Mutations in a minibinder against a stage 0 sporulation protein A homolog

The target is a bacterial stage 0 sporulation protein A homolog.

Target sequence: MNILVMDDEEEICKIFINWLSAEGHKVKSVLTGREAIELVKNEYFNVAFLDIIMPGIPGNIVLEEIKKISPETKVVMITGKLMNDYLLNKLIQKGAYGCIQKPFGIEEIKETLV

Starting binder sequence: QSRSERLDEIFESLVAAAKRGSPRRREKAEELQKRFRDAKARTGPFSEKVYNEFIKAIMAILYER

In silico complex, binder last:
């Protein structure tokens, strides 16, 4: 799959790239919401992993912008908040495909790609 | 490369990333790394579920302030 990763922590991005590329996916990462939006304008991604907590443009705004540009892209939000039905429903209402709660491991990522 | 070797590399890479952080983060990463290596020495190869628990633990350290 073509996968986008948006996280402002470089080491997290490197780990997504390392693991997902070893699984045979084509992965690109960005450190900012502006960069994420620009990439989606220029190429197609099957899945985008977006950290909600970002400097500059918040991840939930990036979610809305990506869904406007590429409705077929499955956007998975990464959140530090405890997941409850209210938060999950709110993200789905904005167009999210799903969420992963921090901290997460490989299995959580794999489950979203099935 | 075997799946367990790849998972070992992922964990050790996350530990390396955490060690580049604050002294508190480094200390926690070193303690977790020791537990990982000691456990593998006792049990041999881990299940993917056990690997996932170690990876979640080091990810939690990476996400700390």
């Amino acid at each position: 799959m073509n996968i986008l990763v948006m996280d402002d922590e470089e080491e997290i991005c490197k780990i997504f790239i390392n693991w997902l590329s070893a699984e045979g996916h084509k992965v690109k990462s960005v450190l900012t919401g502006r960069e994420a939006i620009e990439l989606v304008k220029n190429e197609y991604f099957n899945v985008a992993f977006l950290d909600i907590i970002m400097p500059g443009i918040p991840g939930n705004i990036v979610l809305e912008e990506i869904k406007k540009i590429s409705p077929e892209t499955k956007v998975v939000m990464i959140t530090g908040k405890l997941m409850n039905d209210y938060l999950l429903n709110k993200l789905i209402q904005k167009g999210a495909y799903g969420c992963i709660q921090k901290p997460f491991g490989i299995e959580e990522i794999k489950e979203t790609l099935v | 490369q075997s799946r367990s070797e790849r998972l070992d590399e992922i964990f050790e890479s996350l530990v390396a990333a955490a060690k580049r952080g604050s002294p508190r983060r480094r200390e926690k990463a070193e303690e977790l790394q020791k537990r990982f290596r000691d456990a593998k020495a006792r049990t041999g190869p881990f299940s993917e579920k056990v690997y996932n628990e170690f990876i979640k633990a080091i990810m939690a350290i990476l996400y700390e302030r």

All structures and outcomes described here are model predictions, and none has been checked by experiment.

Round 1 mutates Arg6 to Val in binder helix 1, and Glu48 to Leu and Asn52 to Asp in helix 3. The variant is a better predicted binder and becomes the template for further mutation. Val6 trades a salt bridge with target Glu23 for packing against Asn18, Trp19 and Ala22. Leu48 removes a negative charge near target Glu107 and rests on Ile106 and Lys110. Asp52 keeps the hydrogen bonds to the backbone of target Ile106 and Glu107, but loses one to Glu108 and sits near both glutamates. Added nonpolar contact and relieved repulsion at position 48 may explain the gain, though no mutation can be credited alone.

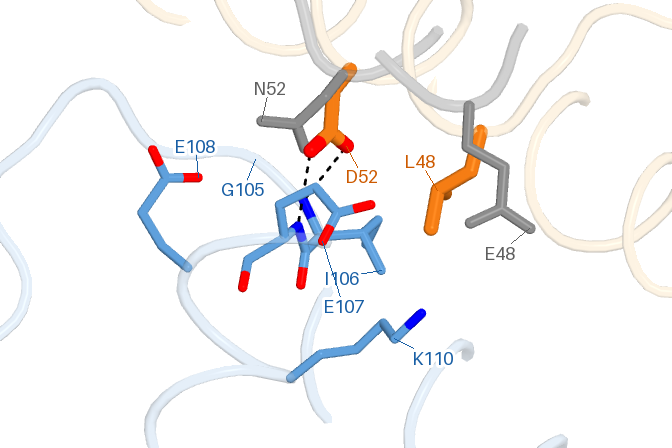
Asn52 to Asp and Glu48 to Leu beside target Gly105 to Glu108 and Lys110, with old side chains gray, new ones orange and target residues blue. Only one of the repeated predictions is pictured each time, with dashes for its possible hydrogen bonds; the text goes by what most predictions agree on, which may be fewer bonds.

Round 2 changes Leu7 to Ile in helix 1 and Lys56 to Phe in helix 3, and the variant comes out far behind in the prediction. No reliable binding arrangement emerges. In the template, Leu7 lies against target Trp19 and Ile106, while Lys56 lies along Phe104 and Gly105 and pairs with Glu108. Phenylalanine cannot form that salt bridge, and the branching of isoleucine may alter the fit.

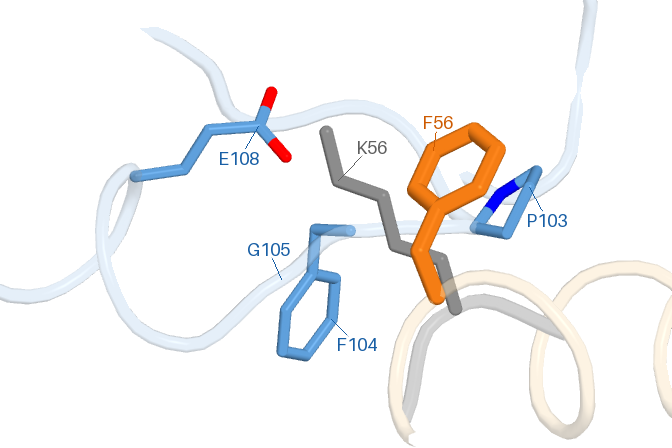
Lys56 to Phe near target Pro103, Phe104, Gly105 and Glu108.

Round 3 combines Leu7 to Gln with Ile55 to Arg and Ala60 to Asn in helix 3. The predicted effect is strongly negative, and the binder's placement is uncertain. Ile55 only grazes target Phe104 to Ile106, and Ala60 meets Pro103. All three replacements bring polar groups to largely nonpolar surfaces, which could be costly.

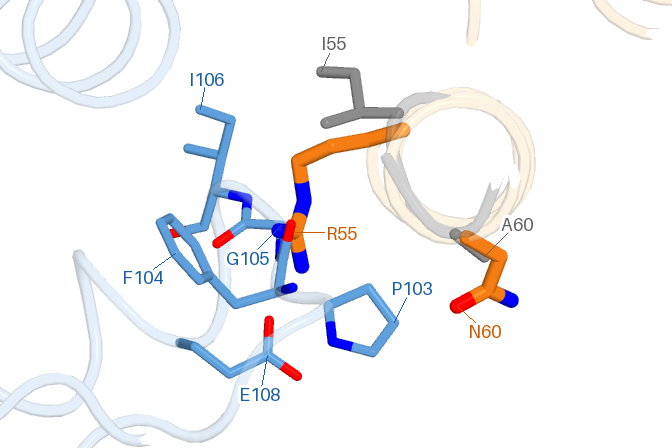
Ile55 to Arg and Ala60 to Asn, overlaid on the template's pose near target Pro103 to Ile106 and Glu108.

In round 4, Arg3 to Ile and Leu14 to Trp in helix 1, with Asp52 to Ala, give a much poorer predicted binder. The complex cannot be modelled with confidence. The mutations remove Arg3's salt bridge to target Glu23 and the Asp52 side chain that can accept backbone hydrogen bonds, and they put a bulky ring where Leu14 meets target Ile15.

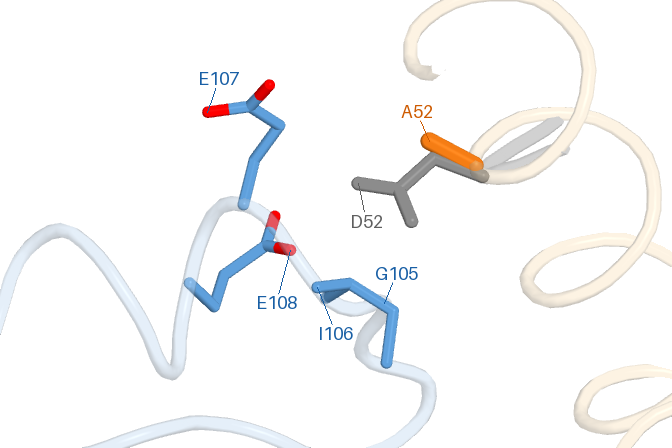
Asp52 to Ala, overlaid on the template's pose near target Gly105 to Glu108.

Round 5 introduces Leu48 to Gly, Asp52 to Phe and Ala60 to Trp, and also falls far behind in the prediction. Without a dependable structure, the causes are conjectural. Glycine gives up the packing on target Ile106 and Lys110 and tends to weaken helices, phenylalanine cannot accept the hydrogen bonds, and tryptophan may crowd target Pro103.

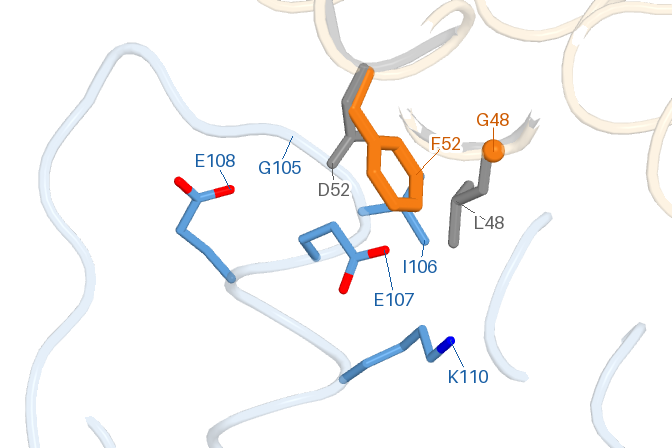
Asp52 to Phe and Leu48 to Gly, overlaid on the template's pose near target Gly105 to Glu108 and Lys110.

For round 6, Leu14 to Val and Asp52 to Gly, the predicted effect is large and negative. No convincing complex forms. Valine has less reach toward target Ile15, and glycine has no side chain to engage the target backbone. Each replacement of Asp52 so far removes a hydrogen-bond acceptor, suggesting that this matters more than easing repulsion from target Glu108.

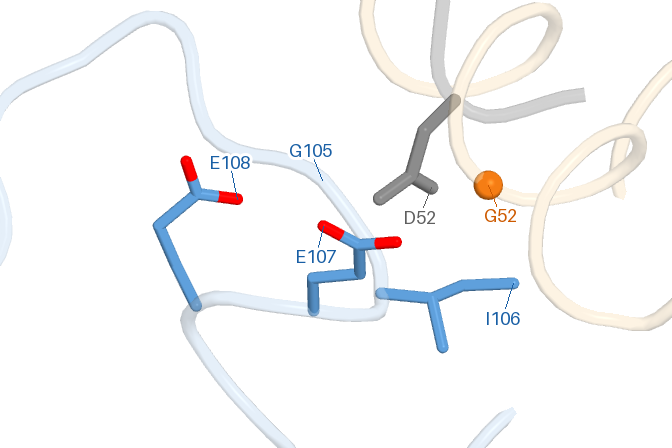
Asp52 to Gly near target Gly105 to Glu108.

Round 7 makes Val6 to Met, Leu7 to Tyr and Leu48 to Phe, yielding a far poorer predicted binder. Its position on the target is unresolved. The original residues cover the area around target Trp19 and Ile106, and every replacement is larger, so crowding is a possible cause.

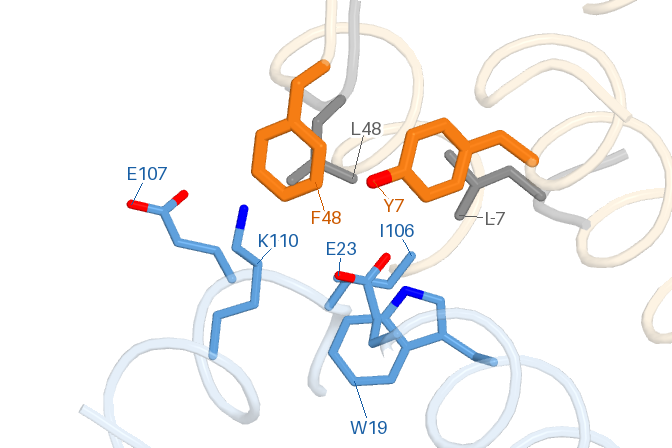
Leu48 to Phe and Leu7 to Tyr near target Trp19, Glu23, Ile106, Glu107 and Lys110.

With Arg3 to Phe, Leu7 to Val and Lys56 to Met, round 8 comes out far behind in the prediction. Again there is no trustworthy structure. The salt bridges to target Glu23 and Glu108 are no longer possible, and valine may fill the space by target Trp19 and Ile106 less well than leucine.

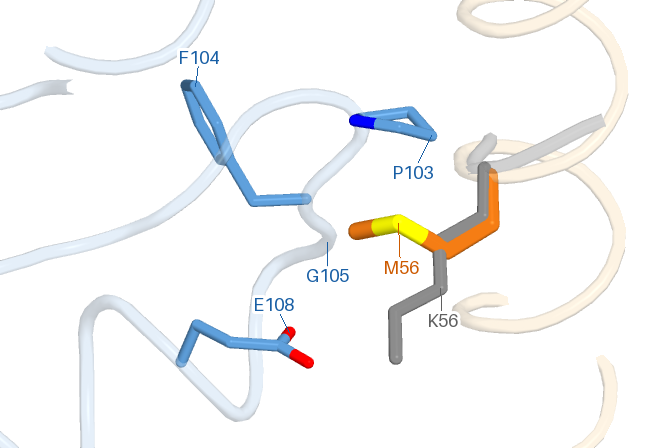
Lys56 to Met, overlaid on the template's pose near target Pro103 to Gly105 and Glu108.

Round 9 changes only Lys56 to His. The predicted effect is about neutral, and the template keeps lysine. Histidine replaces the salt bridge to target Glu108 with a hydrogen bond, adds another to the Pro103 backbone, and packs against Pro103 and Phe104. Elsewhere, Ile55 gains contact with target Ile106 while Leu48 loses it, and Val6 leaves target Trp19. A salt bridge at position 56 thus appears dispensable when other polar contacts take its place.

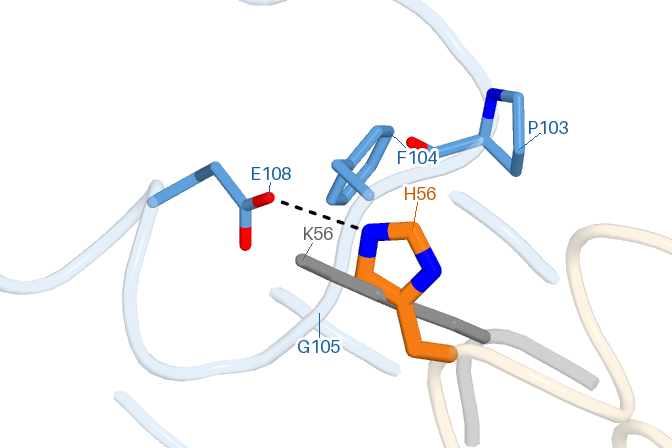
Lys56 to His near target Pro103 to Gly105 and Glu108.

Round 10 mutates Tyr63 to Phe, near the end of helix 3. This variant comes out ahead in the prediction and becomes the template. The ring still rests on target Glu9 and Ile12, but the hydrogen bond to Glu9 and the contact with Lys102 disappear. Lost contacts do not explain a gain; possibly the hydroxyl costs more to shield from water than its bond returns.

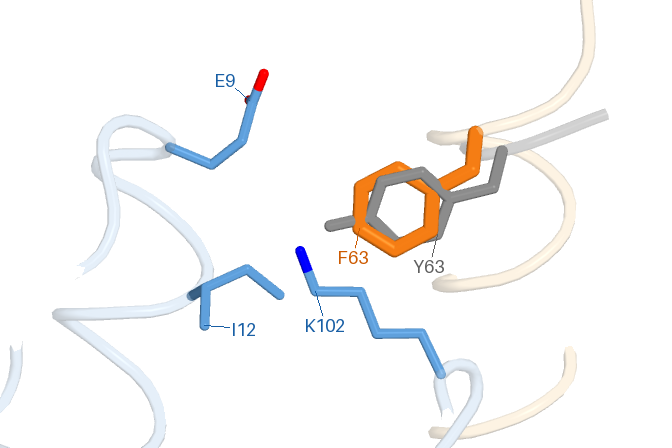
Tyr63 to Phe near target Glu9, Ile12 and Lys102.

In round 11, Leu7 to Trp, Met59 to Phe and Ala60 to Ile have a strongly negative predicted effect. The model finds no secure placement. Met59 in helix 3 had fitted against target Ile12, Pro103 and Phe104, with Ala60 just brushing Pro103. Rigid or branched bulk may overfill this region, as tryptophan may at position 7.

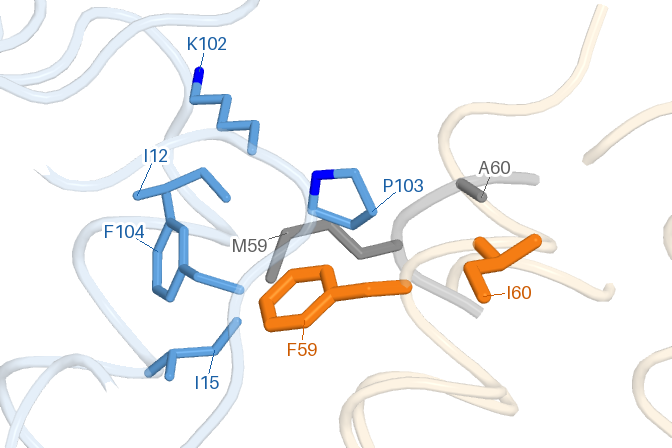
Met59 to Phe and Ala60 to Ile, overlaid on the template's pose near target Ile12, Ile15 and Lys102 to Phe104.

Round 12 changes binder Glu9 to Asn in helix 1 and Met59 to Gln. The predicted effect is positive, and both mutations enter the template. Gln59 gives up packing on target Ile12 and Phe104, keeps Pro103, reaches Ile15 and hydrogen-bonds to the Phe104 backbone. Leu48 also gains contact with target Glu107. Binder position 9 has no lasting target contact before or after, so Gln59 is the likelier contributor, although removing a negative charge could also help against this acidic surface.

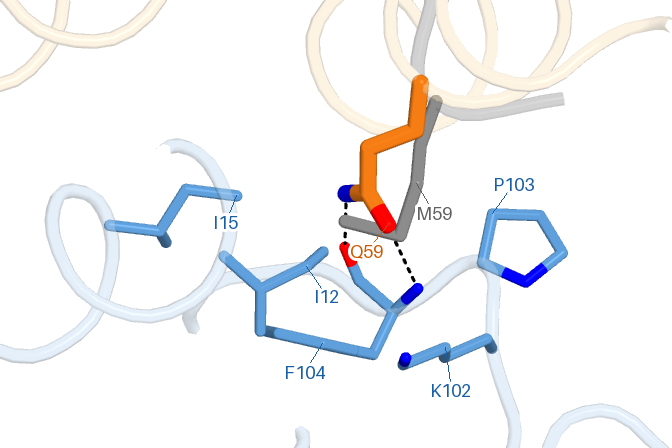
Met59 to Gln near target Ile12, Ile15 and Lys102 to Phe104.

Round 13 pairs Leu14 to Phe with Ile55 to Val and produces a much poorer predicted binder. Position 14 shifts from target Ile15 to Glu11, and Val55 makes only glancing contact with Ile15 and Phe104. Gln59 also loses target Ile15, Ile10 loses target Trp19, and Asp52 approaches the like charge of target Glu107. Thinner coverage of the nonpolar patch plausibly accounts for the drop.

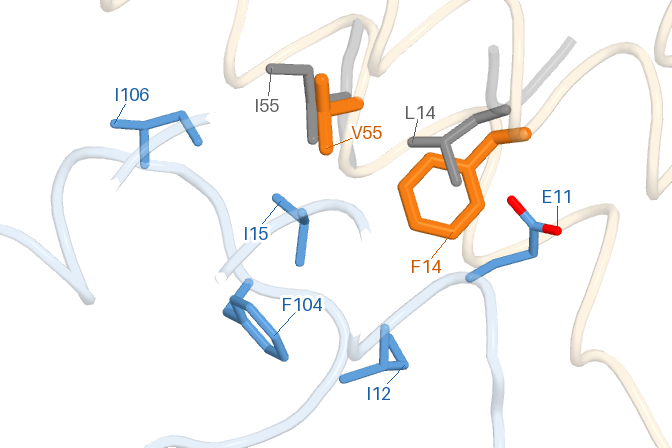
Leu14 to Phe and Ile55 to Val near target Glu11, Ile12, Ile15, Phe104 and Ile106.

Round 14 introduces Arg3 to Ala, Ser13 to Gln and Ile55 to His, and comes out far behind in the prediction. Gln13 in helix 1 gains hydrogen bonds to target Glu11 and Asn18 and packs on Lys14, where serine hardly reached the target. However, Ala3 loses the salt bridge to target Glu23 and most contact with Trp19, and His55 only skims Ile106. Asp52 and Lys56 lose packing on target Ile106 and Gly105, respectively. The new bonds apparently do not offset the other changes.

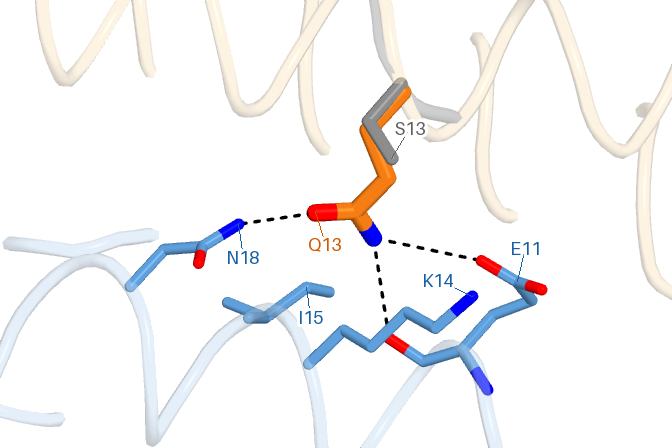
Ser13 to Gln near target Glu11, Lys14, Ile15 and Asn18.

Leu7 to Lys and Phe63 to Tyr make round 15 a far poorer predicted binder. Both positions keep their target partners, Trp19 and Ile106 for Lys7 and Glu9 and Ile12 for Tyr63, so contacts alone say little. Lysine places a charge beside nonpolar residues, which is probably unfavorable, and tyrosine reverses the gain of round 10 without regaining its hydrogen bond.

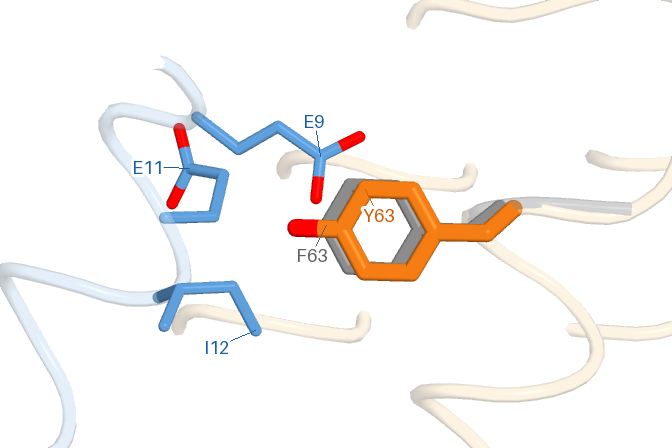
Phe63 to Tyr near target Glu9, Glu11 and Ile12.

Round 16 applies Leu7 to Phe and Gln59 to Glu, with a strongly negative predicted effect. No credible arrangement is obtained. Glutamate lacks glutamine's hydrogen-bond donor and would bring a charge beside target Ile15 and Pro103, while phenylalanine may fit poorly against target Trp19 and Ile106.

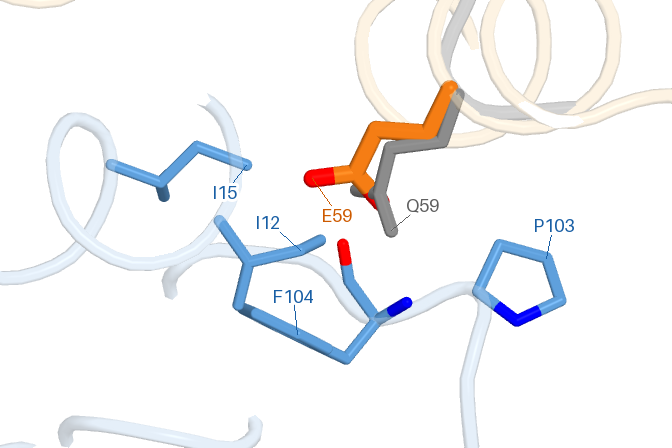
Gln59 to Glu, overlaid on the template's pose near target Ile12, Ile15, Pro103 and Phe104.

The best design is the round 12 template, a far better predicted binder than the start, with a confidently modelled interface. It carries Arg6 to Val, Glu9 to Asn, Glu48 to Leu, Asn52 to Asp, Met59 to Gln and Tyr63 to Phe.

Final binder sequence: QSRSEVLDNIFESLVAAAKRGSPRRREKAEELQKRFRDAKARTGPFSLKVYDEFIKAIQAILFER

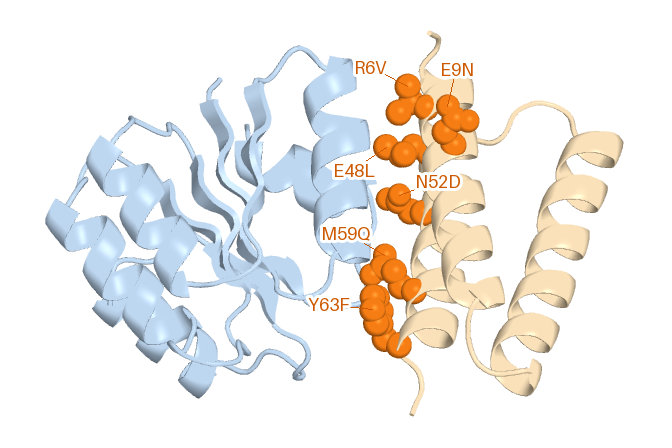
The final complex, with the target pale blue, the binder pale orange and side chains that differ from the start as orange spheres.

The predictions favor moderately sized aliphatic side chains over target Ile15, Trp19 and Ile106, supplied by binder Val6, Leu7, Ile10, Leu14 and Leu48, and phenylalanine rather than tyrosine at position 63 against target Ile12. They also favor polar partners for the target backbone from Phe104 to Glu107: an acceptor such as Asp52 and a neutral amide such as Gln59. Arg3 complements target Glu23, and either lysine or histidine at position 56 serves target Glu108.

The predictions argue against replacing Leu7, Leu14 or Ile55, enlarging Ala60, and removing the polar groups at positions 3 and 52. These mutations appear only in combinations, so their individual costs remain uncertain.